The target is a 4'-phosphopantetheinyl transferase domain-containing protein from Muribaculaceae, possibly a single domain of it.

Target sequence: MTELTAGCCRLYLCPVPDTAGSRRDCEKAAVESLIAQALGEGMELTHSPEGAPSVSGHPDLRISISHSTNHCLLAVGNSPHINIGVDIESPRPQLLRVAQRFLTPAEEDSANRCGDETLKLGLLLKYWTAKEAVYKAALTPGLALKEIHITPDFTSAQARGSKFSLFWHSLPAGETIALACLEP

Starting minibinder: ELTLEDLFRNFSIERVEVFFDDDGNITLRLRLRDRRDGSTRRVFVFIEYVDDGRFTALVADFSYDF

Modelled complex:
Amino acid sequence: MTELTAGCCRLYLCPVPDTAGSRRDCEKAAVESLIAQALGEGMELTHSPEGAPSVSGHPDLRISISHSTNHCLLAVGNSPHINIGVDIESPRPQLLRVAQRFLTPAEEDSANRCGDETLKLGLLLKYWTAKEAVYKAALTPGLALKEIHITPDFTSAQARGSKFSLFWHSLPAGETIALACLEP
Amino acid sequence: ELTLEDLFRNFSIERVEVFFDDDGNITLRLRLRDRRDGSTRRVFVFIEYVDDGRFTALVADFSYDF
Repeated sequence: MTELTAGCCRLYLCPVPDTAGSRRDCEKAAVESLIAQALGEGMELTHSPEGAPSVSGHPDLRISISHSTNHCLLAVGNSPHINIGVDIESPRPQLLRVAQRFLTPAEEDSANRCGDETLKLGLLLKYWTAKEAVYKAALTPGLALKEIHITPDFTSAQARGSKFSLFWHSLPAGETIALACLEP
Repeated sequence: ELTLEDLFRNFSIERVEVFFDDDGNITLRLRLRDRRDGSTRRVFVFIEYVDDGRFTALVADFSYDF
């Protein structure tokens, strides 16, 4: 288990084990292991009707969970009053085909200024990862990805009158982590 | 990466939200339940209408916590 610090959160990261059994069972075991190590034994993961994760009997704990091909990521908020969301992503060439479907016009213009397709894909991955993190932190049913506006420096986002601070980690295998924290 | 074949084989669709963008293109936000262990995840399907009536789709998001 690797611990990272970002903004209003502690981030806990572990590999998804490549053991016998289904990939889904491995991911579930990795999440349960992270919860036990980060929060203590006997902590039980539950979900809201909307699917957002929580810890049974601990409504004031703010958590967010994400998986990549290689890792399970748990974010634990330092405060019960700040909504948080995390996302971890590997590069996805498919983002090039659908950029205009999740980007605002200004974001699309920024991405299209990249002359190099590899550089453009890296930028699209940052936009996607940020918007997924913000969506989780926003807890707003029906929020579309195009309604989430990411600043050009990737430090801030805005959606429906709410503002979010963004924090980033890059992993050696090319994975990108975004953390979104709702600002008061 | 989740394919449409994997989606129908291993998952049931619990919730569908339909969105239209300014160009009239459809985005689906799906909540899927894995039939094997009861876990859920969120999947986005971006449907692009092309002049010949075909669709393209990107399936994204593998969050086990949804």

Every structure and outcome here is a computed prediction, with nothing measured in the laboratory.

Q: Trial 1 puts p.Phe44Met, p.Phe46Tyr and p.Asp61Gln into the starting binder, the first incumbent. How does it compare?

A: It scores below the start and is dropped, with no reliable pose to inspect. In the binder's third strand, Phe44 packs against target Trp128, Glu132 and Leu145, and Phe46 against target Val98, Arg101 and Trp128. Binder Asp61 only grazes the target. Replacing a ring and adding a hydroxyl may disturb this largely greasy patch, but the mutations cannot be separated.

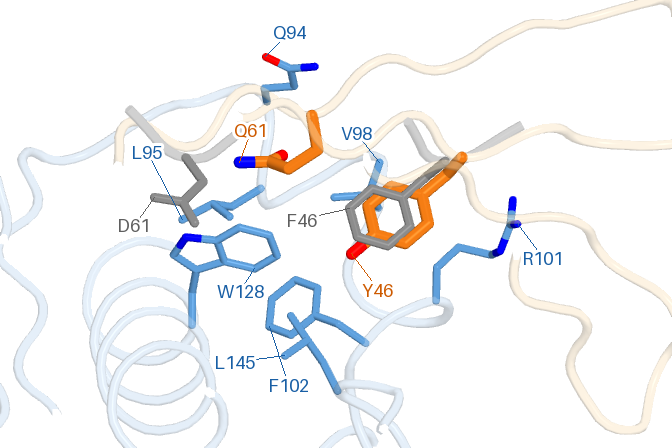
Binder p.Phe46Tyr and p.Asp61Gln near target Val98, Arg101 and Trp128, with old side chains gray, new ones orange and target residues blue. Throughout, dashed lines are the polar contacts of just the one model drawn; the text follows the consensus of the predictions, so the two can differ.

Q: Trial 2 combines p.Arg42Tyr and p.Phe62Thr. What happens?

A: The score stays about level, and the incumbent remains. Binder position 42, in strand three, gives up packing on target Tyr135. Position 62, in strand four, trades packing on target Arg92 for a hydrogen bond to Glu132. Gains and losses may cancel.

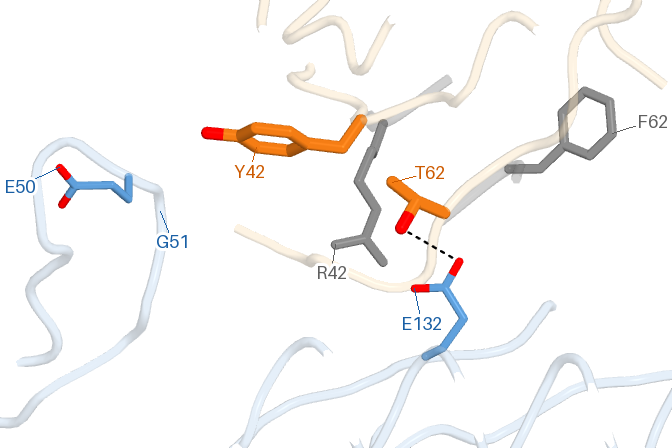
Binder p.Phe62Thr and p.Arg42Tyr near target Glu50, Gly51 and Glu132, with the old binder laid onto the new pose.

Q: What do p.Leu58Glu and p.Val59Ala, both in strand four, do in trial 3?

A: The modelled interaction is essentially unchanged, so neither is kept. Binder Leu58 rests on target Gln94 and Val98. Glutamate keeps the Val98 contact and forms a salt bridge with target Arg97, while binder Ala59 hydrogen-bonds through its backbone to target Gln94. The pose shifts, and the new bonds bring no net gain.

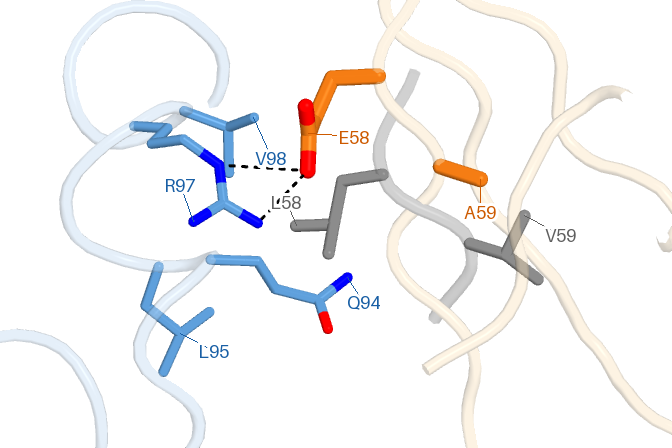
Binder p.Leu58Glu and p.Val59Ala beside target Gln94, Arg97 and Val98.

Q: How does trial 4 fare with p.Glu17Ile and p.Phe62Glu?

A: It underperforms in silico, has no dependable pose and is discarded. Binder Glu17, in strand one, only brushes target Gly142, while Phe62 packs on target Arg92. Threonine at 62 was tolerated in trial 2, so a negative charge near target Glu89 and Glu132 is a likelier problem than losing the ring. The isoleucine could also contribute.

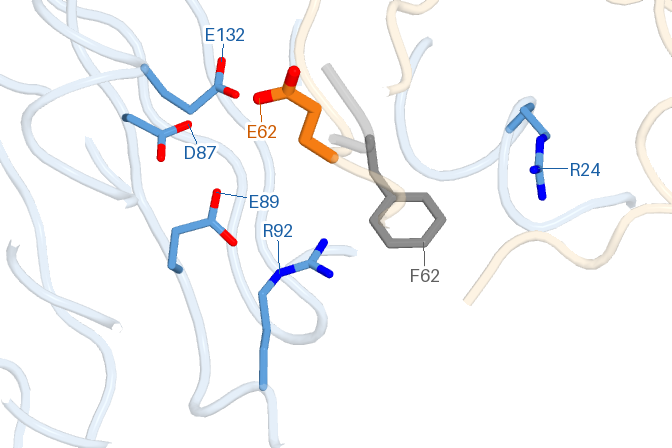
Binder p.Phe62Glu among target Asp87, Glu89, Arg92 and Glu132.

Q: Trial 5 introduces p.Arg15Leu and p.Glu48Lys. What is the result?

A: The modelled interaction gets weaker, no pose is trustworthy, and the incumbent stays. Binder Arg15, in strand one, lies near target Glu50, and binder Glu48, in strand three, near target Arg97 and Arg101. Both make scant contact, but removing or reversing their complementary charges may matter at a distance.

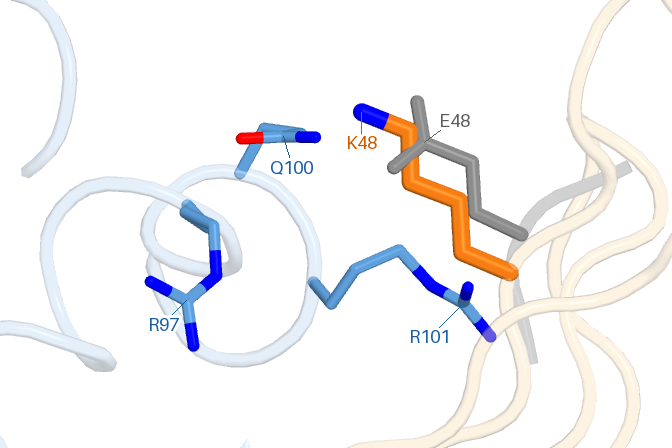
Binder p.Glu48Lys near target Arg97, Gln100 and Arg101, with the variant laid onto the earlier pose.

Q: Where do p.Asp37Asn and p.Ala60Met leave trial 6?

A: It scores above the start and becomes the incumbent. In a binder loop, Asp37 sits close to the like-charged target Asp25, and neutral asparagine removes that pairing. In strand four, Ala60 touches target Trp128, whereas the longer methionine reaches target Gln94, Leu95 and Val98. Less repulsion and fuller packing could both help.

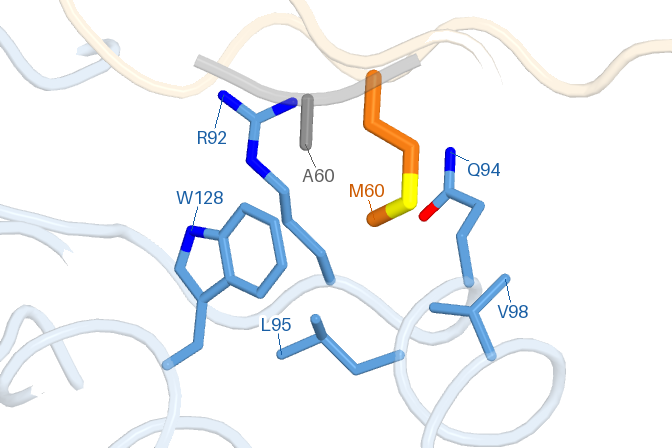
Binder p.Ala60Met near target Gln94, Leu95, Val98 and Trp128.

Q: Trial 7 makes only p.Asn37Glu. What follows?

A: The score falls far below the incumbent's, and the mutation is rejected. Binder Asn37 lightly touches target Arg24, Asp25 and Lys28, while the variant cannot be placed with confidence. Glutamate probably restores the repulsion from target Asp25, and its longer reach may fit less well than the original aspartate.

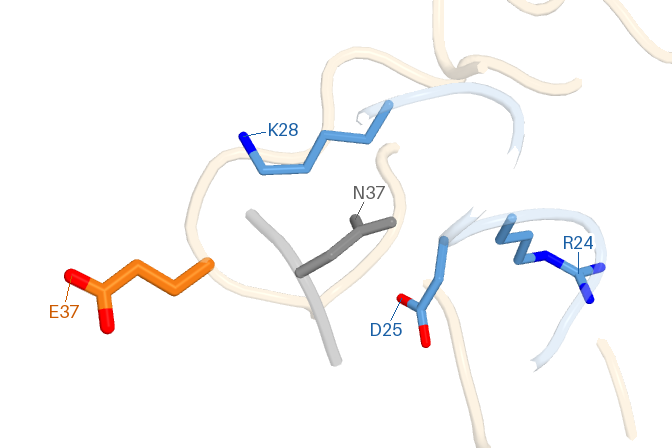
Binder p.Asn37Glu near target Arg24, Asp25 and Lys28, with the variant laid onto the earlier pose.

Q: What comes of p.Glu1Arg, p.Phe44Ala and p.Phe66Trp in trial 8?

A: They underperform in silico and are set aside. Binder position 1 hardly meets the target either way. Binder Ala44 loses the ring's packing on target Trp128, Glu132 and Leu145. At the binder's tail, tryptophan leaves the phenylalanine's site around target Val31, Leu45 and Ile65 for one around Pro53, Lys136 and Leu139. Losing Phe44 is a plausible cause, consistent with trial 1, though not isolated.

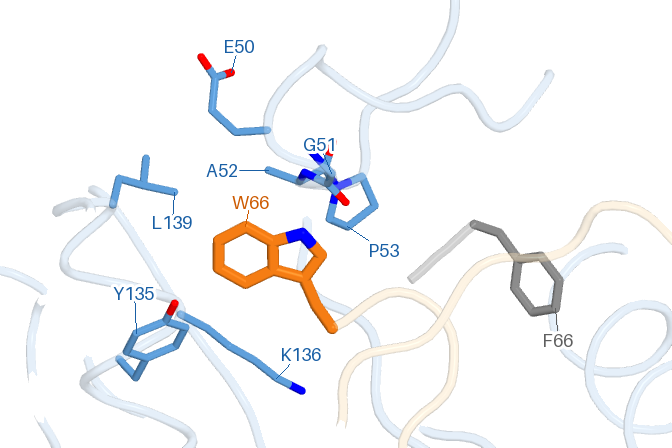
Binder p.Phe66Trp near target Gly51, Pro53, Lys136 and Leu139, with the old binder laid onto the new pose.

Q: In trial 9, how does p.Asp65Ser alone perform?

A: The modelled interaction gets stronger, and serine is carried forward. Binder Asp65, in the tail, has a salt bridge with target Lys136, while serine merely skims target Gly51. That local change does not explain the gain. A small resettling may, since binder Asn10 and Asp34 now meet target Arg24.

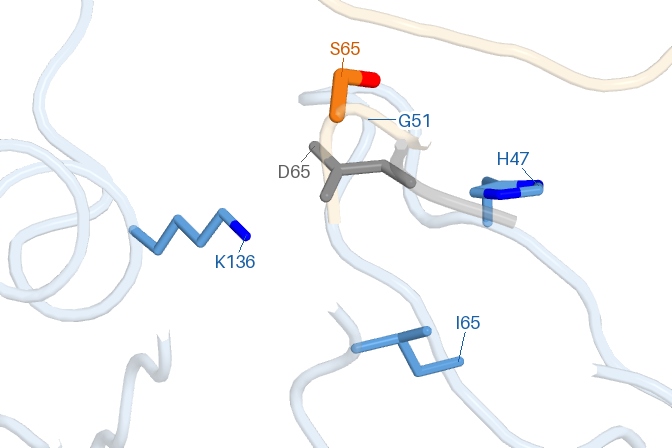
Binder p.Asp65Ser near target His47, Gly51 and Lys136.

Q: Trial 10 pairs p.Leu58Asp with p.Asp61Val. How does it score?

A: It outperforms the incumbent in silico and replaces it. Binder Asp58 exchanges leucine's packing on target Gln94 for a salt bridge with Arg97 and contact with Val98. Binder position 61 keeps its backbone hydrogen bond to target Arg92, and valine suits a strand. Salt bridges also appear from binder Arg29 to target Glu132, and from binder Arg42 to target Asp87 and Glu89. Glu58 reached target Arg97 without benefit in trial 3, so that bridge is unlikely to be the whole explanation.

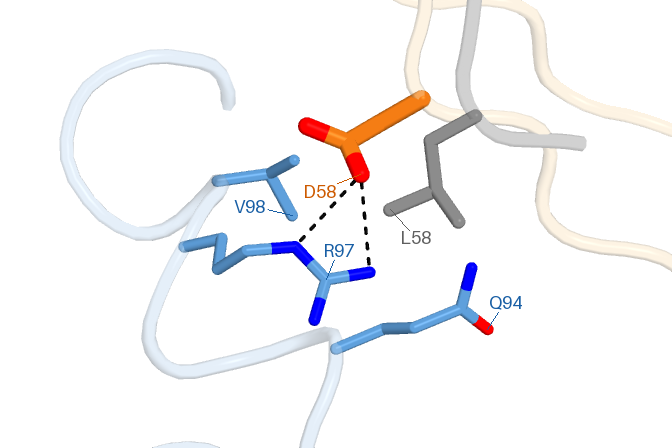
Binder p.Leu58Asp beside target Gln94, Arg97 and Val98.

Q: What is the effect of p.Val59Ile and p.Phe66Gly in trial 11?

A: The score hardly moves, and the incumbent holds. Binder position 59 keeps its backbone hydrogen bond to target Gln94. Glycine at the binder's end gives up packing on target Val31, Leu45, His47 and Ile65, which suggests the terminal ring is dispensable.

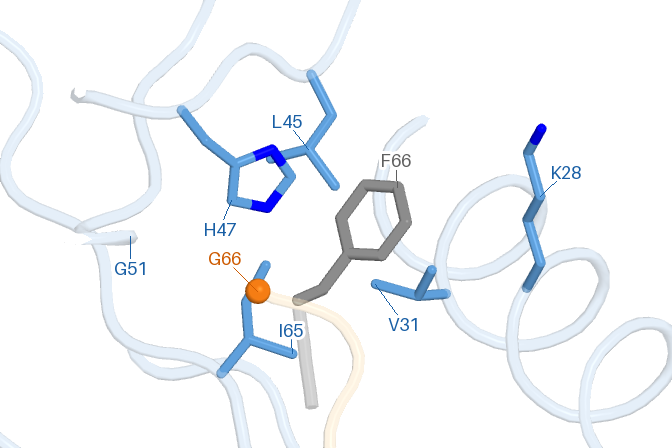
Binder p.Phe66Gly near target Val31, Leu45, His47 and Ile65.

Q: Trial 12 tests p.Arg15Tyr, p.Arg29Lys and p.Phe46Met. How do they fare?

A: The modelled interaction gets much weaker, with no credible pose, and all are dropped. Binder Arg15 lies against target Glu50. Binder Arg29, in strand two, pairs with target Glu132 and packs on Tyr135, and lysine keeps its charge but lacks its flat guanidinium group. Methionine removes the binder ring lying on target Val98, Arg101 and Trp128. Any of these losses could matter.

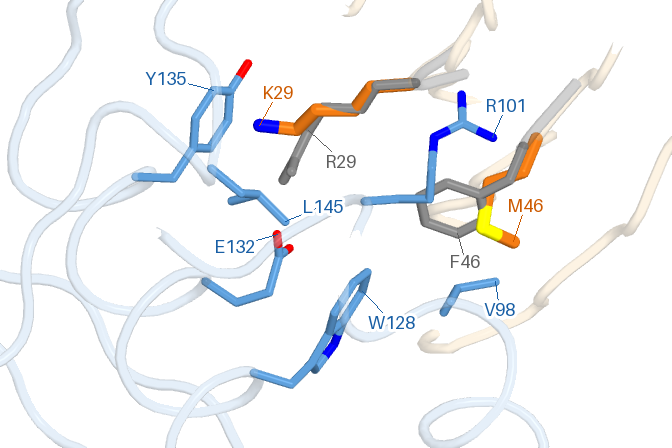
Binder p.Phe46Met and p.Arg29Lys near target Arg101, Trp128, Glu132 and Tyr135, with the variant laid onto the earlier pose.

Q: What happens with p.Glu17His and p.Phe46Tyr in trial 13?

A: The variant scores far below the incumbent and is rejected. Binder Glu17 hydrogen-bonds to target Tyr135 and the Gly142 backbone, whereas histidine makes no lasting contact. Binder Tyr46 leaves the phenylalanine's site for target Arg97 as the pose shifts. Every variant lacking Phe46 has lost ground, which suggests a plain ring fits best, though each carried other mutations.

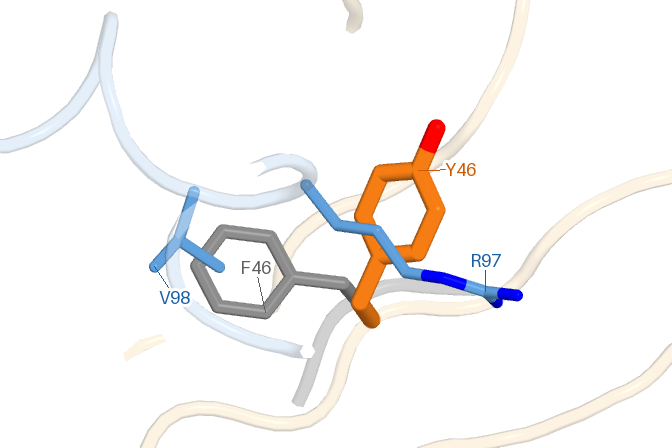
Binder p.Phe46Tyr near target Arg97 and Val98, with the old binder laid onto the new pose.

Q: Trial 14 brings together p.Ser39Thr, p.Ser63Pro and p.Phe66Gly. What is the outcome?

A: It scores above the incumbent, and all are kept. In strand three, binder Thr39 packs on target Lys28, where serine had no stable contact. Binder Pro63 stays against target His67 and Ser68, loses serine's hydrogen bond to the Thr69 backbone, and may stiffen the tail. Binder Gly66 swaps ring packing for a backbone hydrogen bond to target His47. No single mutation can be credited.

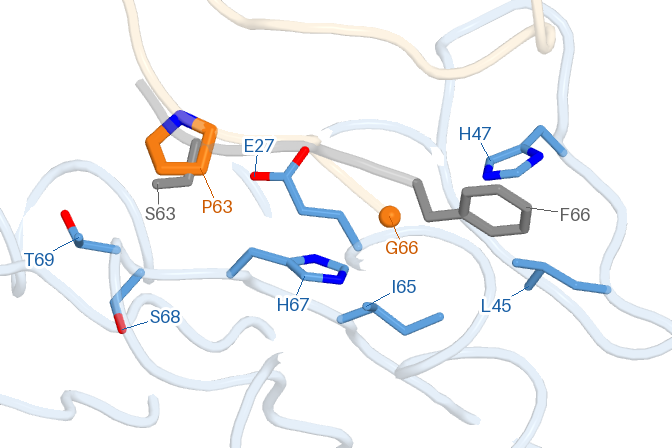
Binder p.Phe66Gly and p.Ser63Pro near target His47, His67, Ser68 and Thr69.

Q: How does p.Ile26Thr, in strand two, do in trial 15?

A: It performs much like the incumbent in silico and is not adopted. Binder position 26 hydrogen-bonds to target Arg101 through its backbone, which either residue can supply.

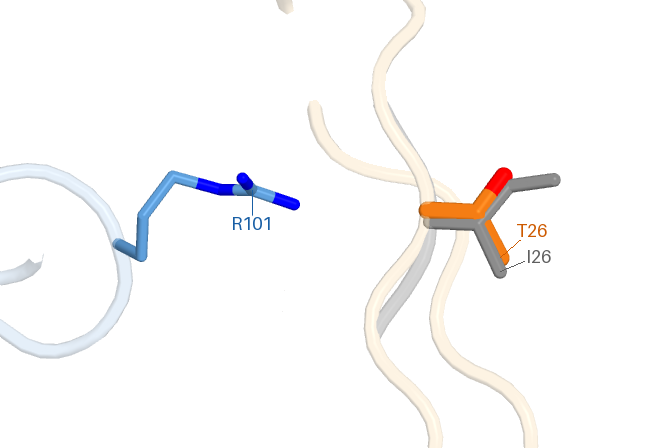
Binder p.Ile26Thr beside target Arg101.

Q: Trial 16 makes p.Phe19Thr, in strand one. What results?

A: The modelled interaction weakens sharply, so phenylalanine stays. Binder Phe19 covers target Gly142, Leu143 and Ala144, and the smaller threonine loses Leu143. The pose shifts, and binder Asp21, Asn25 and Ile26 all let go of target Arg101. The ring therefore seems to hold this edge of the sheet in position.

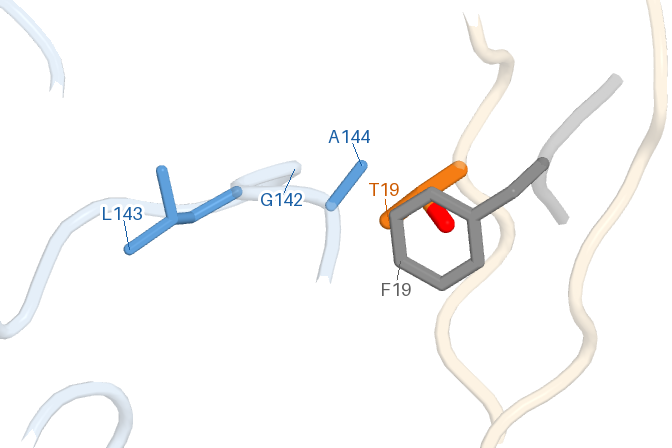
Binder p.Phe19Thr beside target Gly142, Leu143 and Ala144.

Q: What does p.Asp21Glu, also in strand one, do in trial 17?

A: The score is about even, and the incumbent stands. Both acids form the salt bridge with target Arg101, so side-chain length appears flexible at this binder position.

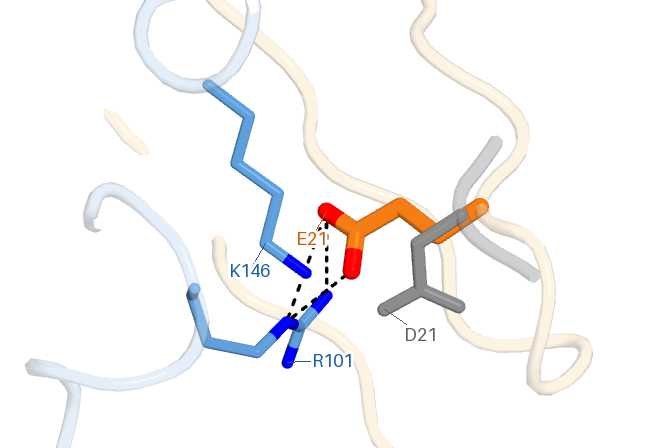
Binder p.Asp21Glu near target Arg101 and Lys146.

Q: Trial 18 combines p.Phe19Thr with p.Asn37Asp. How does it compare?

A: It underperforms heavily in silico and is discarded. Binder Thr19 again loses target Leu143, the pose shifts, and the same links to target Arg101 break. Binder Asp37 forfeits asparagine's hydrogen bonds to target Arg24, Asp25 and Lys28. Since p.Phe19Thr alone causes a large drop, the aspartate's share is uncertain.

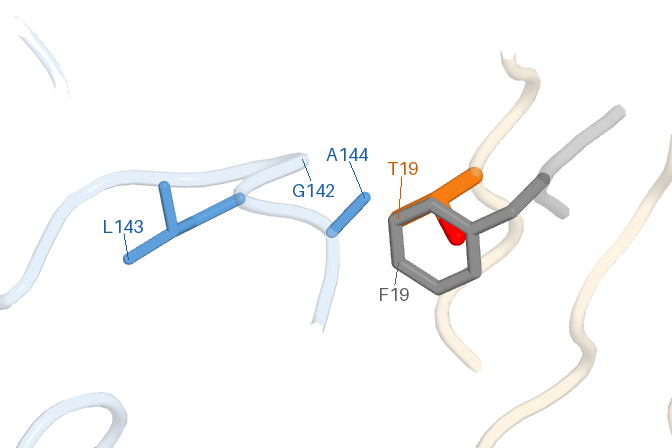
Binder p.Phe19Thr beside target Gly142, Leu143 and Ala144.

The best design overall comes from trial 14. It scores far above the start, has a confidently predicted interface, and carries p.Asp37Asn, p.Ser39Thr, p.Leu58Asp, p.Ala60Met, p.Asp61Val, p.Ser63Pro, p.Asp65Ser and p.Phe66Gly.

Final sequence: ELTLEDLFRNFSIERVEVFFDDDGNITLRLRLRDRRNGTTRRVFVFIEYVDDGRFTADVMVFPYSG

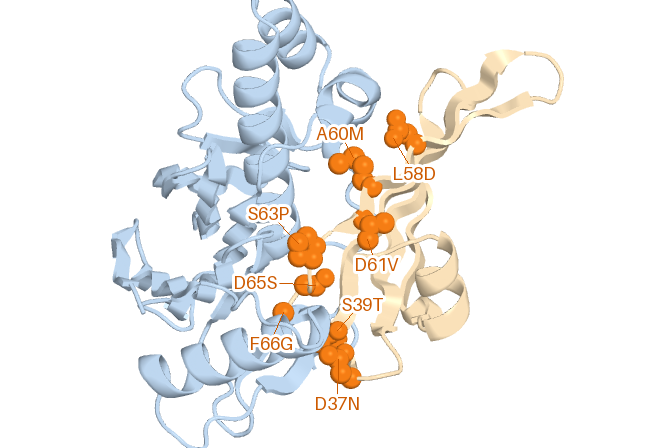
The final complex, with the target pale blue, the binder pale orange and side chains that differ from the start as orange spheres.

The predictions favor a binder sheet that presents hydrophobic side chains to this target. Binder Phe19, on the target's Gly142 to Ala144 loop, has the most direct support. Binder Phe44 and Phe46 around target Trp128, and Met60 against target Leu95, are supported by combined mutations.

Around them, the predictions favor matched charges: acids at binder positions 21 and 58 for target Arg101 and Arg97, and arginines at 29 and 42 for the target's acidic cluster of Asp87, Glu89 and Glu132. Binder Glu17 supplies hydrogen bonds to target Tyr135 and Gly142, and neutral Asn37 suits the neighborhood of target Asp25. Binder positions 26 and 59 bond through the backbone and tolerate the substitutions tried, while the tail does well with proline at 63 and small, uncharged residues at 65 and 66.

The changes to avoid in the binder are shrinking Phe19, placing an acid at 37 and, less certainly, replacing Phe44 or Phe46. An added salt bridge does not by itself guarantee stronger predicted binding.